# Reading a minibinder interface on a Pseudomonas DUF1795 protein

The starting design is a 67-residue minibinder against a DUF1795 domain-containing protein from Pseudomonas. Its first strand pairs with a target strand, while its second helix lies across the target's sheet and reaches a target helix.

Target: MSYTTQELSLQLPTEEVQDGTINILRFPALGTSLVITRGNLGADETLRSHFEEQLGKLAKQLKEMKTGPINDTRVGPAGDIEAVELRNQFIKGTEQVYQFQLGVKPTEGRIMSLSYVKPQPMGEAEANHWESIKRSLVLNGAG

Starting design: SAPWERIRMRLVWNSSGKEAEVDLDVNSEMSDEELARLLEEKFRDKGPLYPSVITVVVYQLKLILNR

Binder residues R8, R10 and V12 form backbone hydrogen bonds along target I22, I24 and R26. The binder's second helix rests on a largely hydrophobic surface that includes target V35, L58, F90 and V117.

All structures here are computed, and every change in binding is a prediction, not a measurement. Each variant is compared with its parent, the best design at that point, and mutations are always in the binder.

## The paired strand and the second helix

Q: Binder L11 lies against target I24 and R26. What does L11Q do?

A: It is expected to enhance affinity and becomes the parent. Q11 keeps both neighbors, while binder V57 loses contact with I24. The contacts do not explain the gain, though a polar amide may suit the nearby arginine.

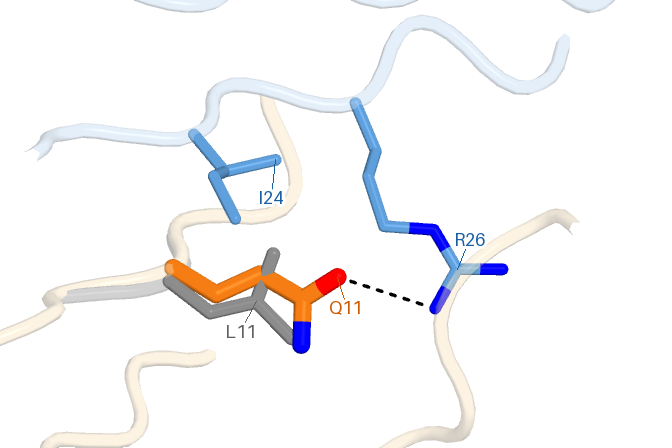
L11Q is shown beside target I24 and R26, with the old side chain gray, the new one orange and target residues blue. Here and below, any dashes link polar atoms that lie close in one sampled model; the description keeps to bonds found in a majority of the models.

Q: In the second helix, Y59 touches target L58, L62, F90 and K92. How does Y59R fare?

A: Predicted affinity falls, so Y59 stays. The complex cannot be modelled reliably, but a positive charge probably suits this hydrophobic, lysine-bordered patch poorly.

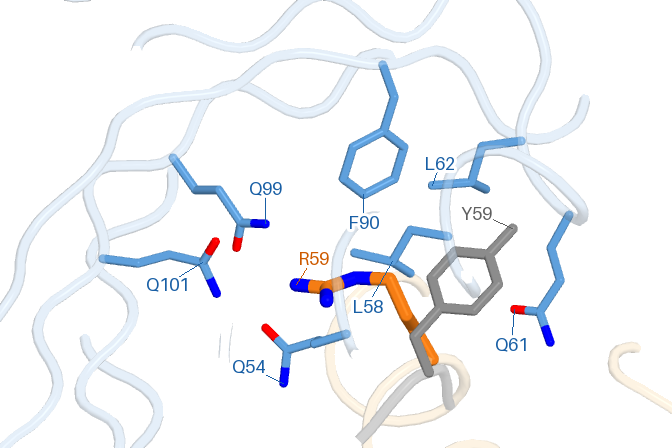
Y59R is shown with target L58, L62 and F90.

Q: Binder V56 rests on target V35 and V117. What follows from V56T?

A: Predicted affinity falls sharply, and valine is retained. No dependable structure emerges. Threonine is close to valine in shape, so the likely cost is burying a hydroxyl among nonpolar side chains.

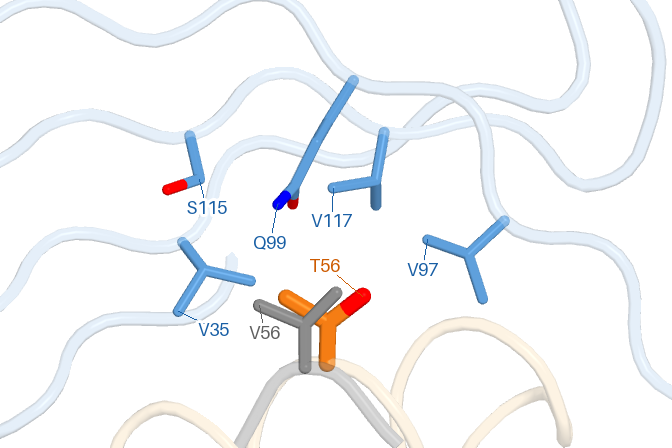
V56T is shown with target V35, V97 and V117.

Q: Near the start of that helix, S52 contacts target P119. What is the effect of S52H?

A: Predicted affinity rises, and the mutation is carried forward. H52 spans target V117, K118 and P119, suggesting that its ring covers surface serine cannot reach. Binder Y59 also leaves target F90 and hydrogen-bonds to the backbone of target Q54.

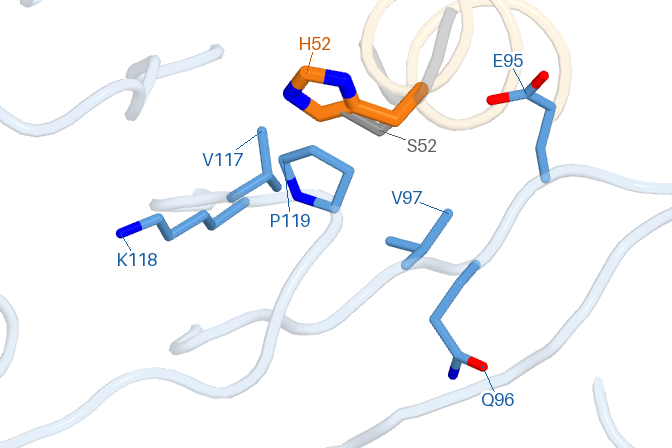
S52H is shown with target V117, K118 and P119.

Q: On the paired strand, R10 touches target T21 and forms a salt bridge with target E7. What about R10Y?

A: This mutation is expected to reduce affinity and is dropped. Y10 preserves the backbone pairing and the T21 contact, leaving the lost salt bridge as the likely cause.

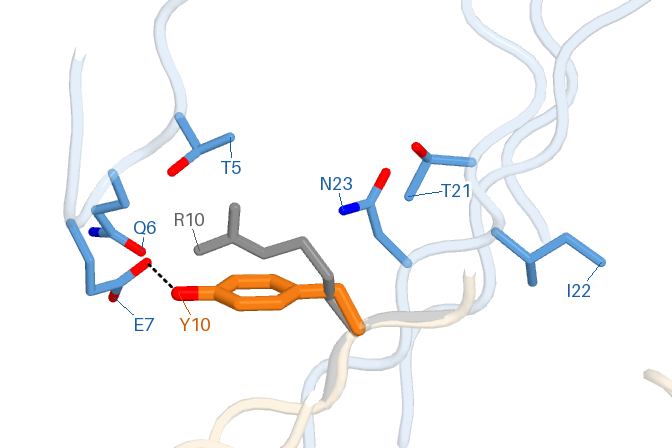
R10Y is shown with target E7, T21 and I22.

## The loops and neighboring helix positions

Q: Binder N14, in the loop after the strand, touches target P28. What happens with R10Y/N14S, which also replaces the arginine paired with target E7?

A: Predicted affinity falls, and neither mutation is kept. Y10 now hydrogen-bonds to E7, while S14 bonds to the backbone of target R26 and touches target F27. These additions apparently fail to offset the loss of arginine.

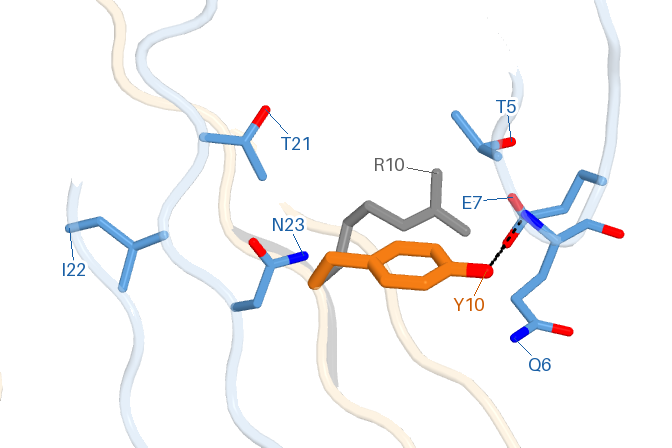
R10Y is shown with target T5, E7 and T21.

Q: In the loop before the second helix, Y50 leans on target R26 and hydrogen-bonds to it. How does Y50E compare?

A: Predicted affinity is essentially unchanged, and the parent stands. E50 forms a salt bridge with R26, perhaps exchanging one interaction for another of similar worth.

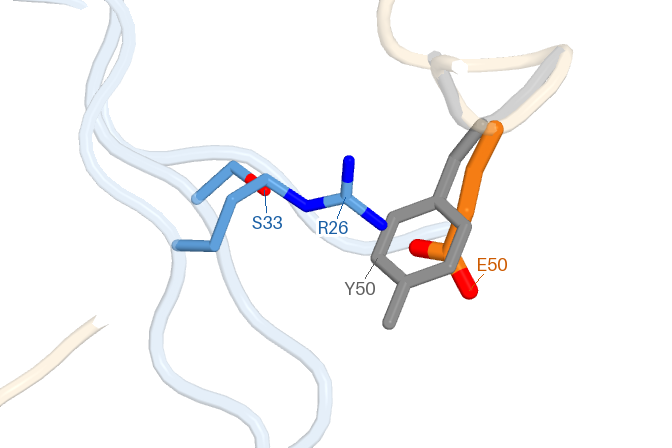
Y50E is shown with target R26 and S33.

Q: Binder H52 covers target V117, K118 and P119. What does H52Y do?

A: Expected affinity holds steady, so histidine stays. Y52 keeps those contacts and adds hydrogen bonds with target G31, S33 and E95, while binder L63 reaches target K57. The packing shared by both rings may matter more than the extra bonds.

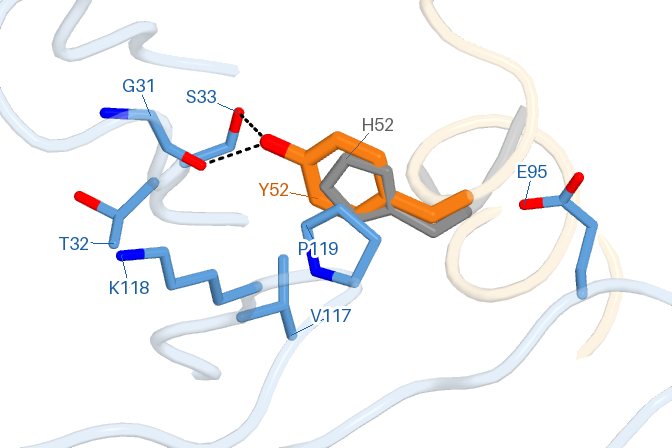
H52Y is shown with target G31, S33, V117 and P119.

Q: Farther along the helix, L61 meets target I22. What comes of L61V?

A: Little changes in predicted affinity, and the parent is retained. The shorter valine only grazes I22, and binder M9 and V53 lose contact with target I24. Leucine's reach seems dispensable here.

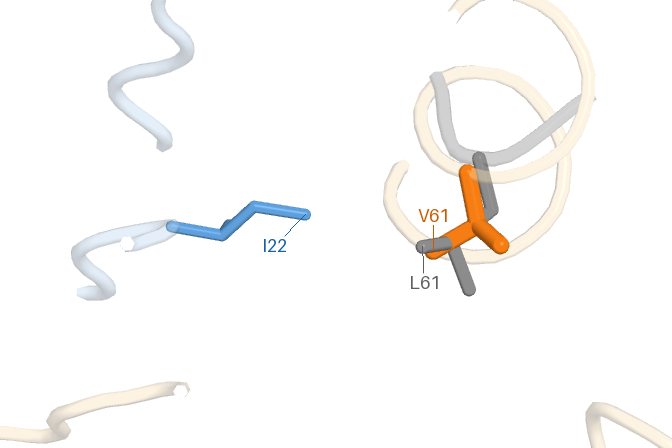
L61V is shown with target I22.

Q: The parent still has N14 against target P28. How does N14M fare?

A: It is expected to enhance affinity greatly and becomes the parent. M14 lies along target L25, R26 and F27 and pairs with the R26 backbone, while binder S15 takes up the P28 contact. Hydrophobic packing and longer strand pairing probably both contribute.

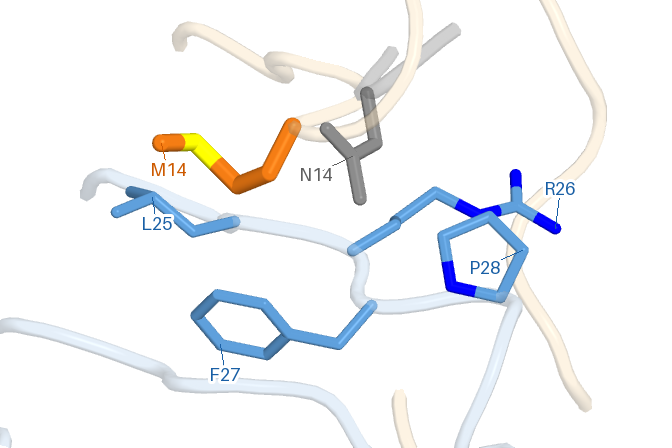
N14M is shown with target L25, R26, F27 and P28.

## Across the sheet and its margins

Q: Binder V12 pairs with the backbone of target I24 and R26, and the terminal R67 forms salt bridges with target E45 and E53. What does V12G/R67V do?

A: Predicted affinity falls steeply, and both are discarded. G12 scarcely reaches I24, V67 only brushes target K57, and binder Q11, M14 and S15 lose packing, although binder V57 and Y59 gain contacts. Flexible glycine may loosen the strand, but its effect cannot be separated from the lost salt bridges.

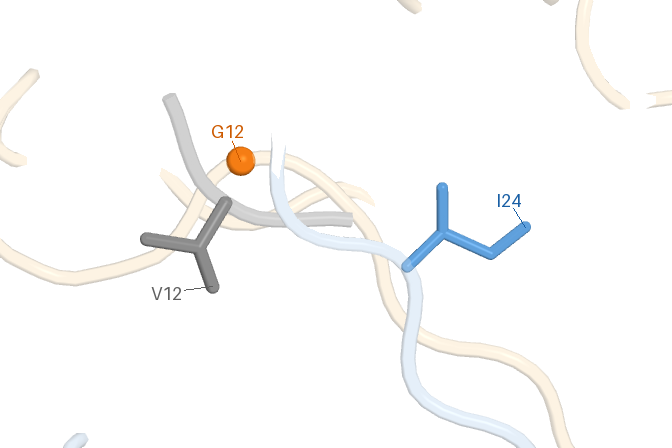
V12G is shown with target I24.

Q: With binder H52 still on target V117, K118 and P119, what is the effect of H52K?

A: The mutation is expected to reduce affinity greatly, so histidine remains. K52 leaves V117 and K118 for target E95, Q96 and V97, and binder R8, Y50 and P51 lose packing. New hydrogen bonds to the target backbone apparently cannot replace the ring's fit.

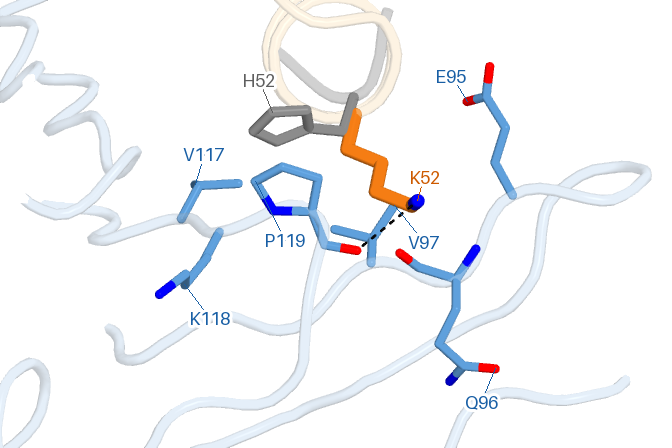
H52K is shown with target E95, Q96, V117 and P119.

Q: Binder R8 touches target T21, and D32 in the first helix forms a salt bridge with target K92. How does R8E/D32Y compare?

A: Predicted affinity stays about level, and neither is adopted. E8 keeps the T21 contact and its backbone bond to target I22, which may explain why charge reversal is tolerated. Y32 rests against K92 without the salt bridge, and the second helix gains contacts.

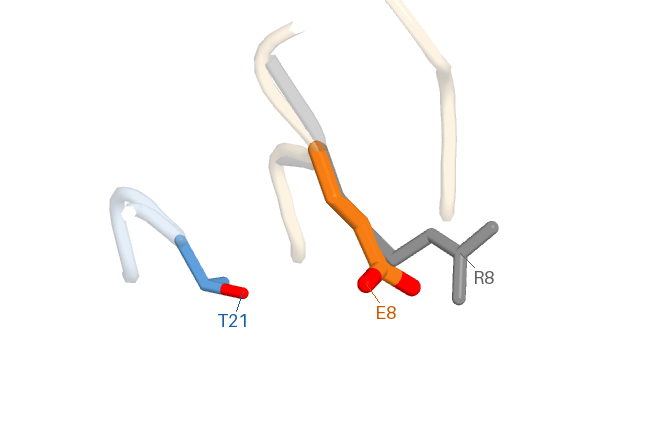
R8E is shown with target T21.

Q: Binder S15 sits against target P28. What follows from S15E?

A: No real change in affinity is predicted, and serine stays. E15 merely skims target P28 and A29, suggesting a peripheral position.

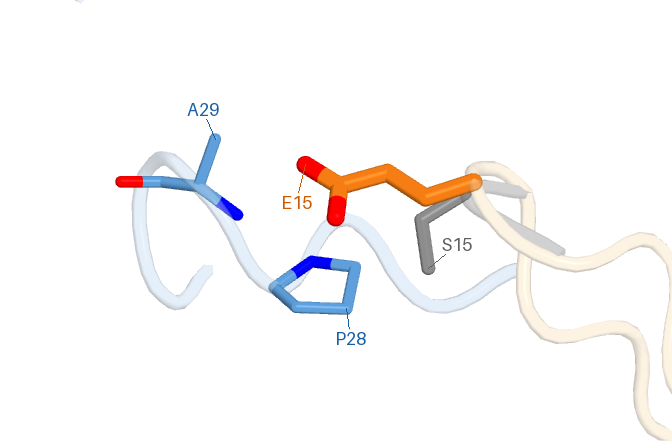
S15E is shown with target P28 and A29.

Q: Binder S15 touches target P28, and V53 in the second helix touches target I24. What about S15W/V53P?

A: A large fall in affinity is predicted, leaving the parent in place. The binder cannot be positioned with confidence. Proline lacks a backbone amide hydrogen and may distort the helix, though the bulky tryptophan could also contribute.

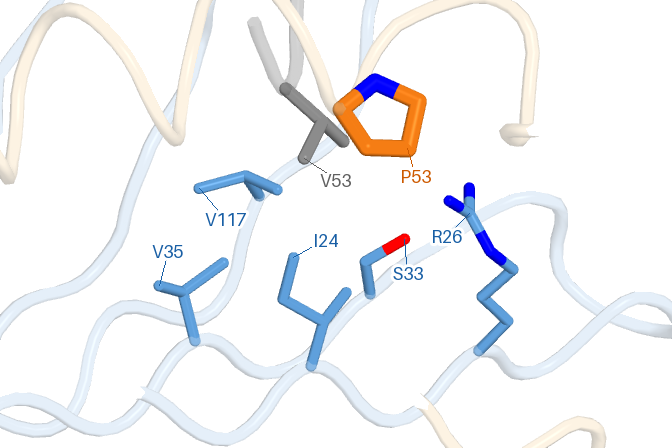
V53P is shown with target I24, R26 and V35.

## Where helix meets helix

Q: Binder Y50 hydrogen-bonds to target R26, while Y59 touches target L58 and bonds to the backbone of target Q54. What does Y50P/Y59L do?

A: Predicted affinity rises, and both enter the parent. P50 still touches R26, and L59 settles among target L58, L62, F90 and K92, although binder M14 and T55 lose some packing. Leucine may fit this patch better and proline may stiffen the loop, but neither is tested alone.

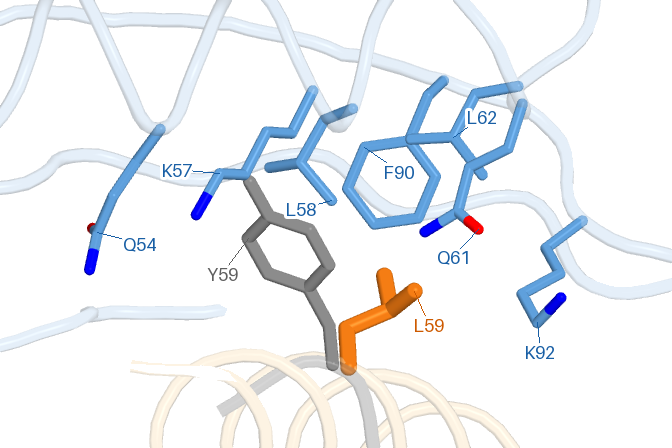
Y59L is shown with target L58, L62, F90 and K92.

Q: Binder L59 occupies that patch, and L63 touches target Q54 and K57. How does L59F/L63I fare?

A: Predicted affinity barely moves, and both leucines stay. F59 contacts target Q54 and L58, while I63 keeps only Q54. New packing by binder T55, V57 and I64 may compensate for the losses.

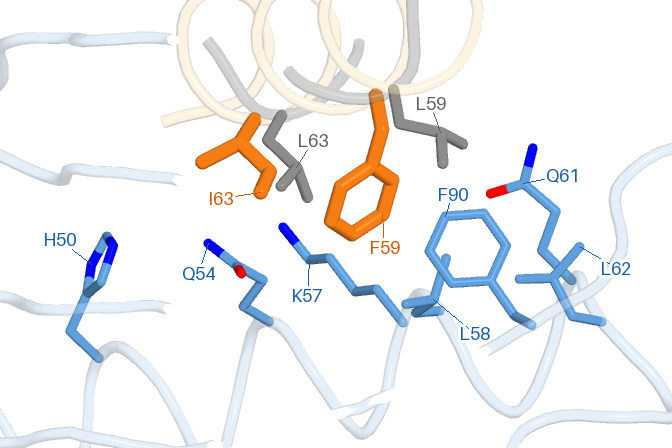
L59F/L63I is shown with target Q54, K57, L58 and F90.

## The whole interface

The best design carries L11Q/N14M/Y50P/S52H/Y59L. Its interface is modelled with confidence, and its predicted affinity is far above that of the starting design.

Final design: SAPWERIRMRQVWMSSGKEAEVDLDVNSEMSDEELARLLEEKFRDKGPLPPHVITVVVLQLKLILNR

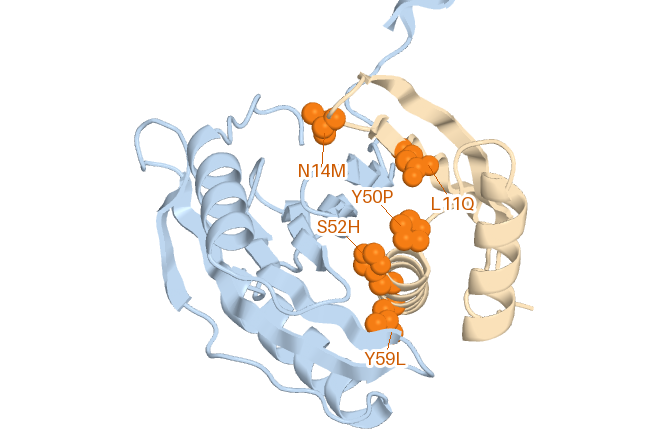
The final complex is shown with the target pale blue, the binder pale orange and side chains that differ from the start as orange spheres.

The predictions favor a binder strand paired along target I22 to R26. On and just beyond that strand, they prefer arginine to tyrosine at position 10, polar glutamine at 11 (hydrogen-bonded to R26 in the final model), and hydrophobic methionine at 14, against target L25 and F27.

In the binder's second helix, they favor a ring at 52 over target V117 to P119, nonpolar valine at 56, and a hydrophobic residue at 59, with leucine there doing well alongside proline at 50. Binder positions 8, 15, 32, 61 and 63 each tolerate a substitution, some only tested in pairs.

The predictions argue against a hydroxyl at 56 and against lysine at 52 or arginine at 59. With less certainty, because the evidence comes from double mutations, they also discourage glycine in the paired strand, loss of the terminal arginine and proline at 53.